Interviewer: A phenylalanine is the only aromatic residue in this largely aliphatic, helical site on a methyl-accepting chemotaxis protein from Bacillales.

The target sequence is: MRSADFSHNSDGIRDIDLNAQEMQSQITELKNTSLRIRSIVGAVKEIADQTGLLALNASIEAARAGEQGAGFAIVAKEVSKLAAHTKDTVADIKELIGNSTLAANAVVHRIRLVKDSVAAVHEQADGTKEAFVDIVGKVVQSVQELERFMAEMQSLLEMTESIGQATNEVAASAERLNETALRV

The 72-residue minibinder starts as: FSEQDLHDMLYKLEAAMALMYVLQSPGGEEFERRAEEFRQALKRVPDPDARQSLIAGAVSVRPELAEKLSDV

How do they fit together?

Designer: The binder lays its first helix along the site, from target Arg36 at one end to that phenylalanine, Phe72, at the other. Nothing here is measured: the structures and outcomes all come from computational prediction. Each step mutates the binder's parent sequence, meaning the best one so far.

Interviewer: Is the Leu6→Val + Met20→Val + Gly57→Glu variant predicted to lose affinity for the target?

Designer: Yes, a great deal. In the parent, binder Leu6 rests on target Ile40 and Val41, Met20 reaches target Leu54, Phe72, Ala76 and Val79, and Gly57 grazes target Val75. The variant has no reliable docking. Valine is shorter and less comfortable in a helix, and glutamate brings charge near a greasy surface, but their effects can't be separated.

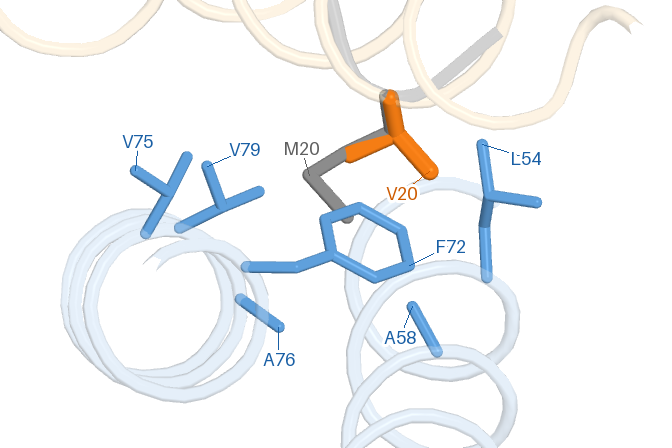
Met20→Val on the parent's pose near target Leu54, Phe72 and Val79, with the old side chain gray, the new one orange and target residues blue. Throughout, dashed lines are the polar contacts of just the one model drawn; a bond that most other predictions lack is treated as absent in the text.

Interviewer: Should Glu3→Tyr + Leu13→Ile + Leu19→Tyr bind more tightly than the parent?

Designer: No, far less tightly, by prediction. Binder Glu3 forms a salt bridge with target Arg36, which tyrosine cannot replace. Leu13 nestles among target Ile47, Ala48, Thr51, Leu82 and Thr86, and Leu19 covers target Val75. With no trustworthy pose for the variant, lost charge and altered shape are both suspects.

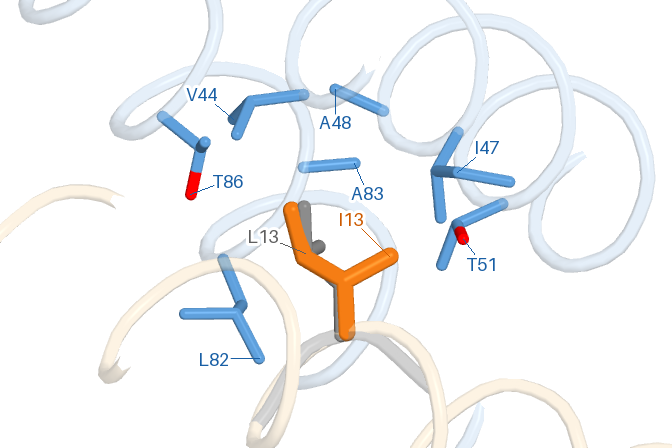
Leu13→Ile on the parent's pose, among target Ile47, Thr51, Leu82 and Thr86.

Interviewer: Is Lys12→Met harmful or helpful to the modelled complex?

Designer: Very harmful. Binder Lys12 lies against target Leu82, and methionine might seem a natural partner for leucine, yet the complex becomes uncertain. This mutation is responsible by itself, though that contact doesn't explain why.

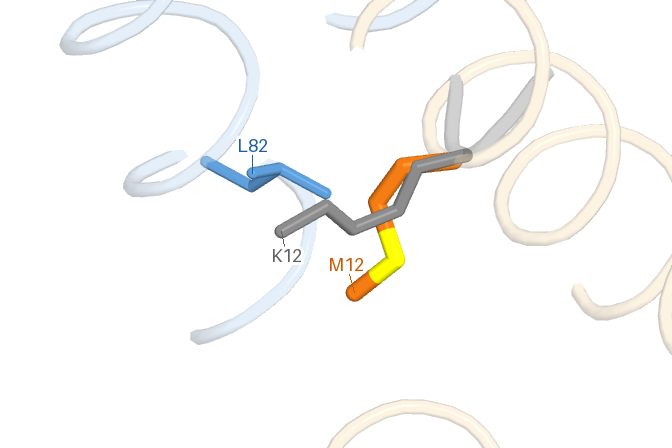
Lys12→Met beside target Leu82.

Interviewer: Does Phe1→Glu + Glu3→Leu + Leu13→Ile cost predicted affinity?

Designer: Yes, heavily, and no clear binding mode remains. Binder Phe1, in the loop before the first helix, leans on target Ile93, a poor neighbour for glutamate. The bridge to target Arg36 is again impossible, and isoleucine branches closer to the backbone than Leu13 does. Any of these could contribute.

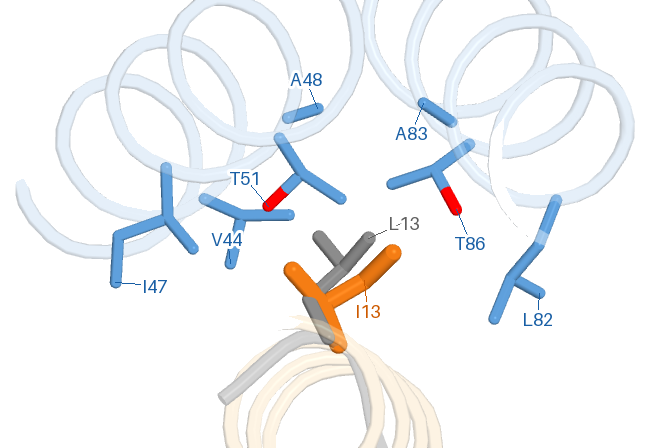
Leu13→Ile amid target Ile47, Ala48, Thr51 and Leu82.

Interviewer: With Lys12→Leu + Leu23→Met + Val61→Asn, is binding expected to be tighter?

Designer: No, much weaker, with the binder's placement unresolved. In the parent, binder Leu23 meets target Phe72 and Val75, while Val61, on the third helix, sits against target Gly71. Both nonpolar contacts could suffer, but replacing Lys12 may be enough, given the result with methionine there.

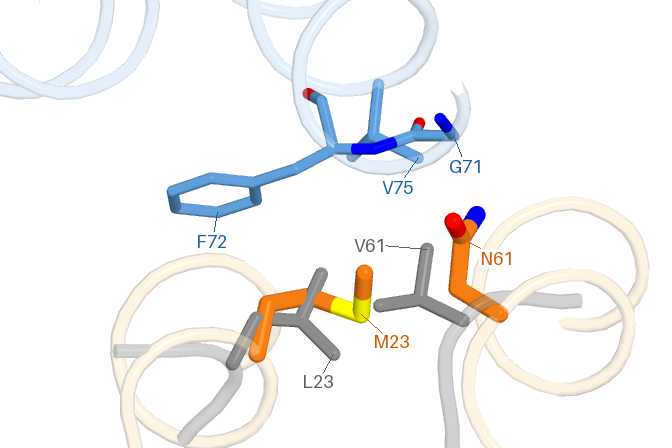
Val61→Asn and Leu23→Met near target Gly71, Phe72 and Val75.

Interviewer: Does Glu3→Val + Ala16→Asp + Leu19→Asp help or harm the prediction?

Designer: It harms it severely, leaving no dependable pose. Binder Ala16 and Leu19 face target Val79 and Val75. Burying aspartates there would strip them of water without offering a countercharge. That is a plausible cause, although the salt bridge from Glu3 goes too.

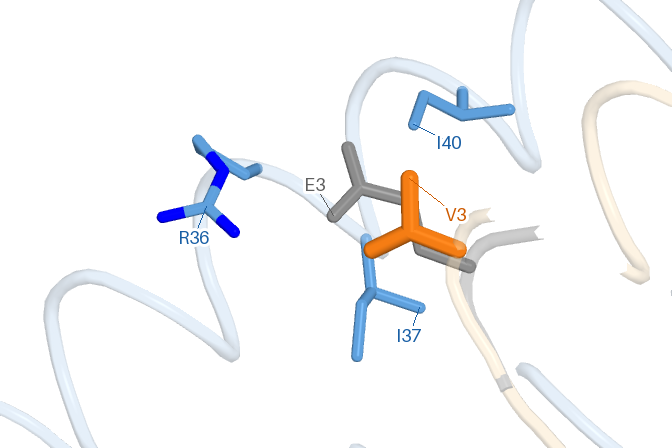
Glu3→Val on the parent's pose, near target Arg36, Ile37 and Ile40.

Interviewer: Is affinity predicted to fall with Glu3→Lys + Leu6→Asn + Leu13→Ala?

Designer: Yes, sharply. Lysine would put a positive charge by target Arg36, asparagine a polar group by target Ile40 and Val41, and alanine would vacate much of the space binder Leu13 fills. These remain inferences, because the variant doesn't dock convincingly.

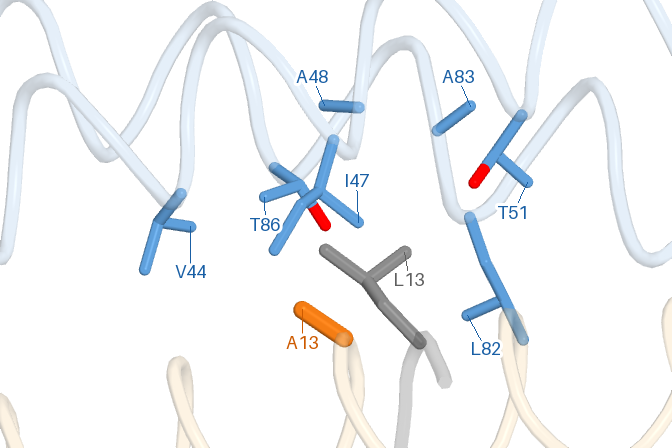
Leu13→Ala among target Ile47, Thr51, Leu82 and Thr86.

Interviewer: Should Ala16→Ser + Leu19→Val + Met20→Leu hold the target more tightly than the parent does?

Designer: Yes, more tightly in the prediction, so this becomes the parent sequence. Binder Leu20 keeps methionine's partners and adds target Ala55 and Ala58, suggesting that its branched tip fits this hollow better. Ser16 still meets target Val79, while Val19 only brushes target Val75 and Val79. Binder Met17 now reaches target Leu54, although Lys12 and Leu13 slip off target Leu82. Leu20 is a likely contributor, but it isn't tested alone.

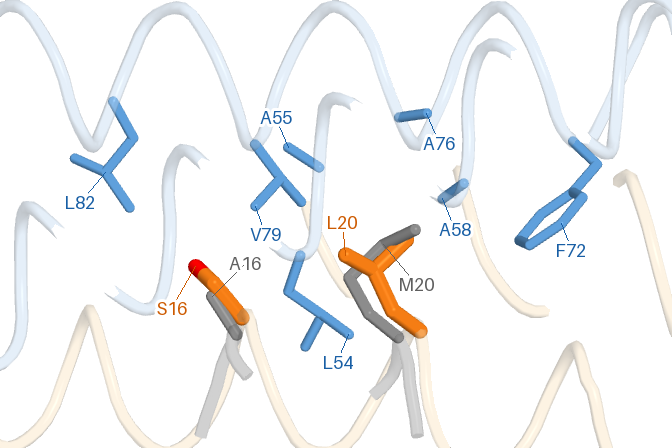
Met20→Leu and Ala16→Ser with target Leu54, Ala55, Ala58, Phe72 and Val79.

Interviewer: Is Phe1→Lys + Leu20→Glu + Gln24→Arg helpful or harmful in the model?

Designer: Strongly harmful, with no credible complex. Glutamate would bring charge into the nonpolar hollow that binder Leu20 fills, which seems costly. The variant also gives up Phe1's ring against target Ile93 and changes Gln24 beside target Phe72, so the cause may be shared.

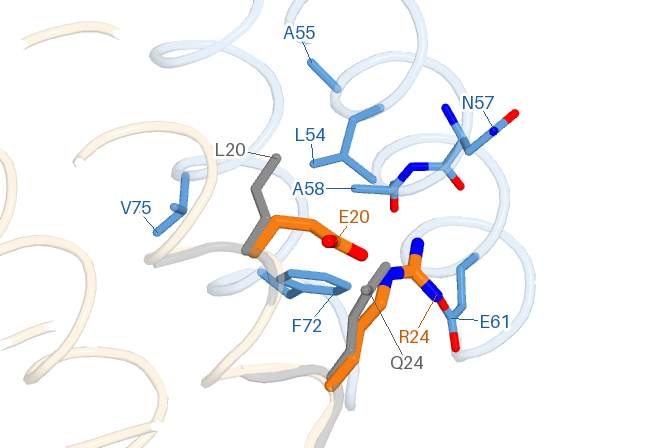
Leu20→Glu and Gln24→Arg on the parent's pose, near target Leu54, Ala58, Glu61 and Phe72.

Interviewer: Does the Leu10→Phe + Ser16→Ala + Val61→Ala variant lose predicted affinity?

Designer: No, it gains affinity and takes over as parent. Binder Leu10 touches target Ile47 in the outgoing parent, whereas the broader phenylalanine spans Val44 as well. Ala16, a good helix former, stays on target Val79, and binder Ala61 stays on target Gly71. Binder Leu13 recovers target Leu82, and Glu14 and Met17 pick up target Ile47. Wider nonpolar coverage may explain the gain, which belongs to the mutations as a set.

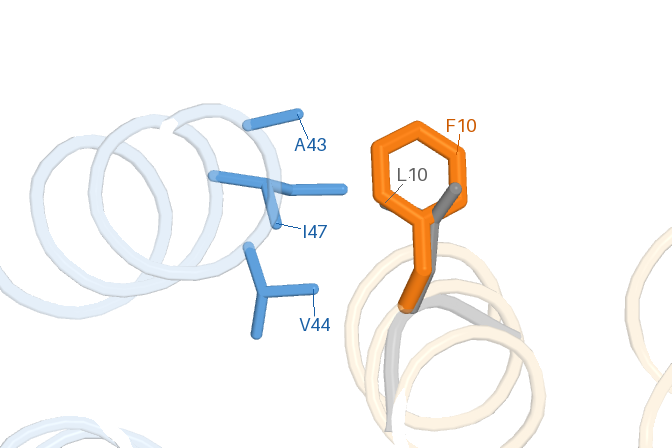
Leu10→Phe against target Ala43, Val44 and Ile47.

Interviewer: Is Glu3→Gln + Phe10→Tyr + Ala16→Leu expected to tighten binding?

Designer: No, it loosens it greatly, and the pose becomes doubtful. Glutamine resembles binder Glu3 but lacks its charge for target Arg36. Tyrosine adds a hydroxyl near target Val44 and Ile47, and leucine might crowd target Val79. Even conservative-looking mutations can combine badly.

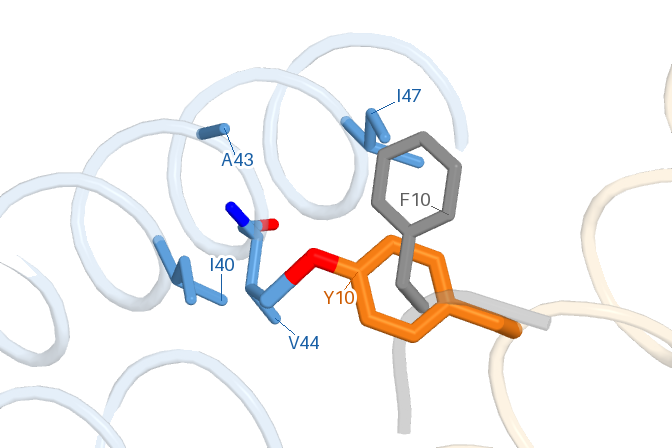
Phe10→Tyr near target Ile40, Ala43, Val44 and Ile47.

Interviewer: Does Glu3→Ser alone harm or help the computed complex?

Designer: It harms it badly, and the binder no longer has a well-defined position. Serine is short and neutral, so it cannot form the salt bridge to target Arg36 and offers little to target Ile40. That bridge probably helps locate the helix, and its loss could have contributed to every earlier variant lacking Glu3.

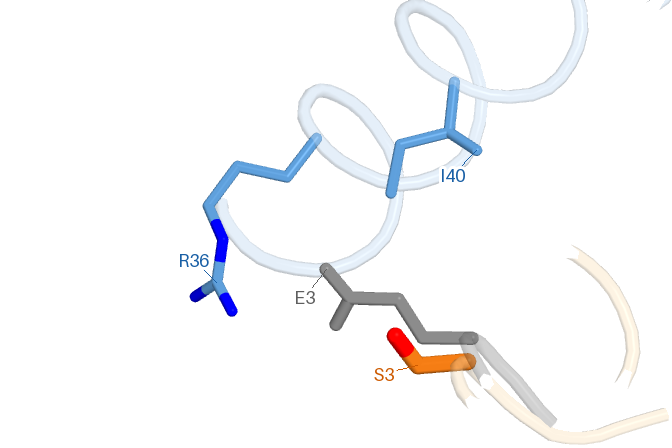
Glu3→Ser beside target Arg36 and Ile40.

Interviewer: Is Phe10→Met + Gln24→Tyr + Ala61→Ser predicted to give up affinity?

Designer: Yes, a large amount. Binder Met10 still meets target Val44 and Ile47, but Tyr24 merely rests against target Glu61 and Phe72, losing the hydrogen bond that the parent's Gln24 makes to Glu61. Binder Ser61 only skims target Gly71 and Phe72. Binder Glu14 and Met17 also leave target Ile47, and Met9 leaves target Thr86. The interface appears to loosen in several places.

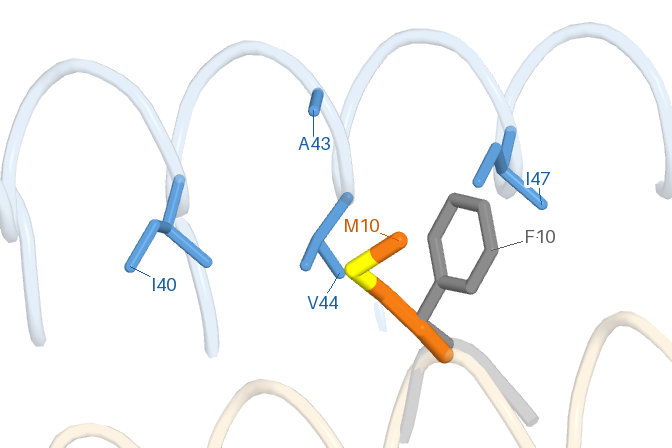
Phe10→Met near target Ile40, Ala43, Val44 and Ile47.

Interviewer: Should Met17→Gln bind more tightly than the parent?

Designer: Yes, it is predicted to, and it is the new parent. Binder Met17 lies against target Ile47, Thr51 and Leu54. Glutamine gives up Ile47 but stays against the others and adds a hydrogen bond to Thr51. With nothing else mutated, the gain is its own, probably because the amide satisfies a hydroxyl in otherwise greasy surroundings.

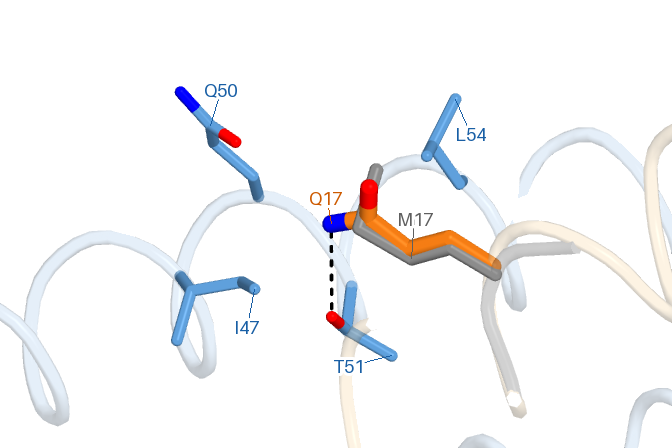
Met17→Gln with target Ile47, Gln50, Thr51 and Leu54.

Interviewer: Is Met9→Ile + Tyr21→Ala + Gly57→Phe good or bad for the modelled complex?

Designer: Very bad, with no secure docking. Flexible binder Met9 stretches across target Val44, Thr86 and Thr89, which isoleucine may not manage. Alanine removes Tyr21's cover over target Leu54, and phenylalanine adds bulk where Gly57 approaches target Val75. Which matters most is unresolved.

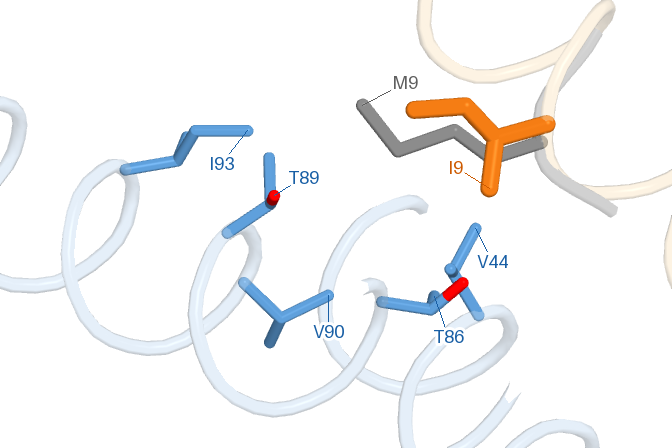
Met9→Ile near target Val44, Thr86 and Thr89.

Interviewer: Does predicted affinity drop with Leu6→Tyr + His7→Ile + Val19→Phe?

Designer: Yes, steeply. Binder Leu6 sits on target Ile40 and Val41, His7 hardly reaches Ile40, and Val19 meets target Val75. Rings at positions 6 and 19 may be too bulky to let the helix lie flat, but the variant gives no reliable structure to check.

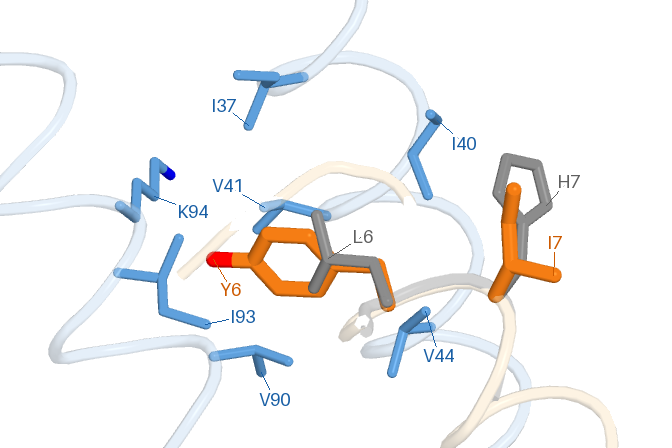
Leu6→Tyr and His7→Ile on the parent's pose, near target Ile37, Ile40, Val41 and Val44.

Interviewer: Is Leu6→Gly + Ala16→Asn + Gln17→Asn expected to bind more tightly?

Designer: No, about as tightly, and the parent stays. Binder Asn17 preserves the hydrogen bond to target Thr51, and Asn16 touches target Leu82 as well as Val79. Gly6 only grazes target Ile40 and Val44, while Phe1 gains target Val41 and Glu3 shifts from target Ile40 toward Arg36. Binder Met9 loses target Thr86, and Val19 loses target Val75. Gains may offset losses, but Leu6 is evidently dispensable in this combination, so lost bulk there is a weak explanation for earlier setbacks.

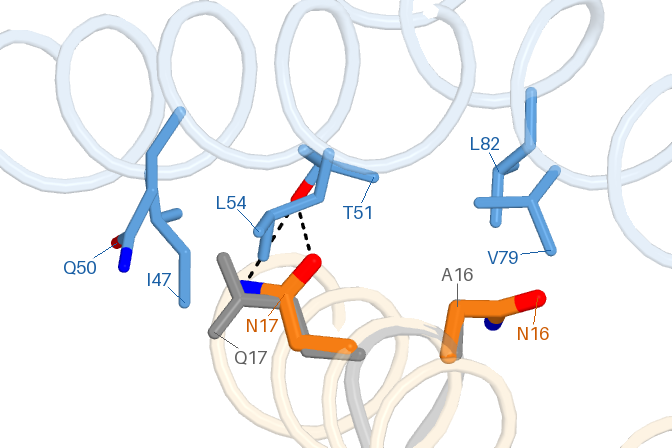
Gln17→Asn and Ala16→Asn with target Thr51, Leu54, Val79 and Leu82.

Interviewer: Does Phe1→Tyr + Leu20→Met + Gly57→Ala help or harm the predicted complex?

Designer: It does considerable harm. Binder Tyr1 keeps target Ile93 but trades Ile37 for Thr89. Met20 abandons target Leu54 and Ala55 for Phe72 and Val75, while Ala57, like glycine, just brushes target Val75. Binder Leu6 gains target Ile93 and Gln17 gains target Ile47, but Val19 leaves target Val75 and Gln24 loses its hydrogen bond to target Glu61. This fits a preference for leucine at position 20 without proving it.

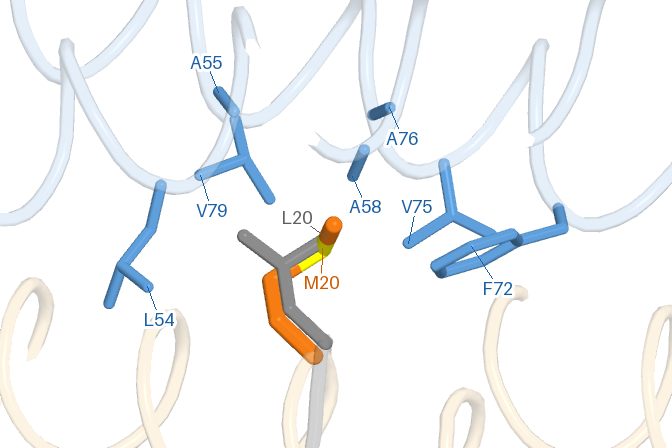
Leu20→Met among target Leu54, Ala55, Ala58, Phe72 and Val75.

Interviewer: Which design comes out best overall?

Designer: The one carrying Leu10→Phe + Met17→Gln + Leu19→Val + Met20→Leu + Val61→Ala, with position 16 back at alanine. It is predicted to bind far better than the start, with a confidently modelled interface.

Its sequence is: FSEQDLHDMFYKLEAAQAVLYVLQSPGGEEFERRAEEFRQALKRVPDPDARQSLIAGAVSARPELAEKLSDV

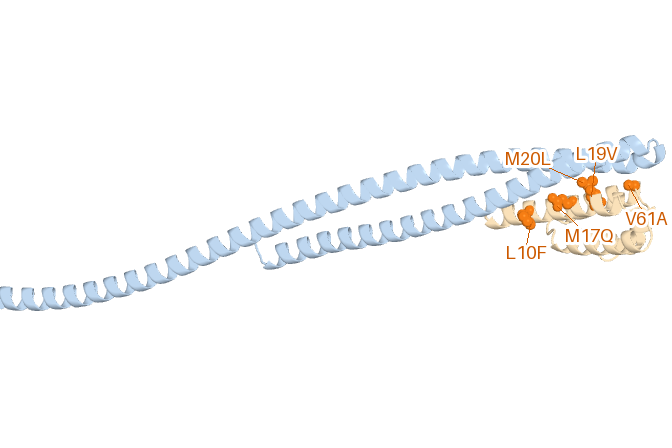
The whole final complex, with the target pale blue, the binder pale orange and side chains that differ from the start as orange spheres.

Interviewer: What does this target want from a binder?

Designer: The predictions favor a helix with a nonpolar face and well-placed polar partners. Single mutations give the firmest evidence: binder Glu3 for target Arg36, Gln17 for a hydrogen bond to target Thr51, which asparagine can also make, and Lys12 over methionine, for unclear reasons.

Combined mutations suggest binder Phe10 over target Val44 and Ile47, Leu13 between target Ile47 and Leu82, and Leu20 in the hollow by target Leu54, Ala55 and Ala58. The best design also keeps Phe1, Met9 and Leu23 on nonpolar contacts, and Gln24 bonded to target Glu61. Modest, uncharged side chains suit binder positions 16, 19 and 61. The predictions argue against removing Glu3's charge, putting acids at positions 16, 19 or 20, and adding bulky rings at 6, 19 or 57, though those last two warnings rest only on mutations made together.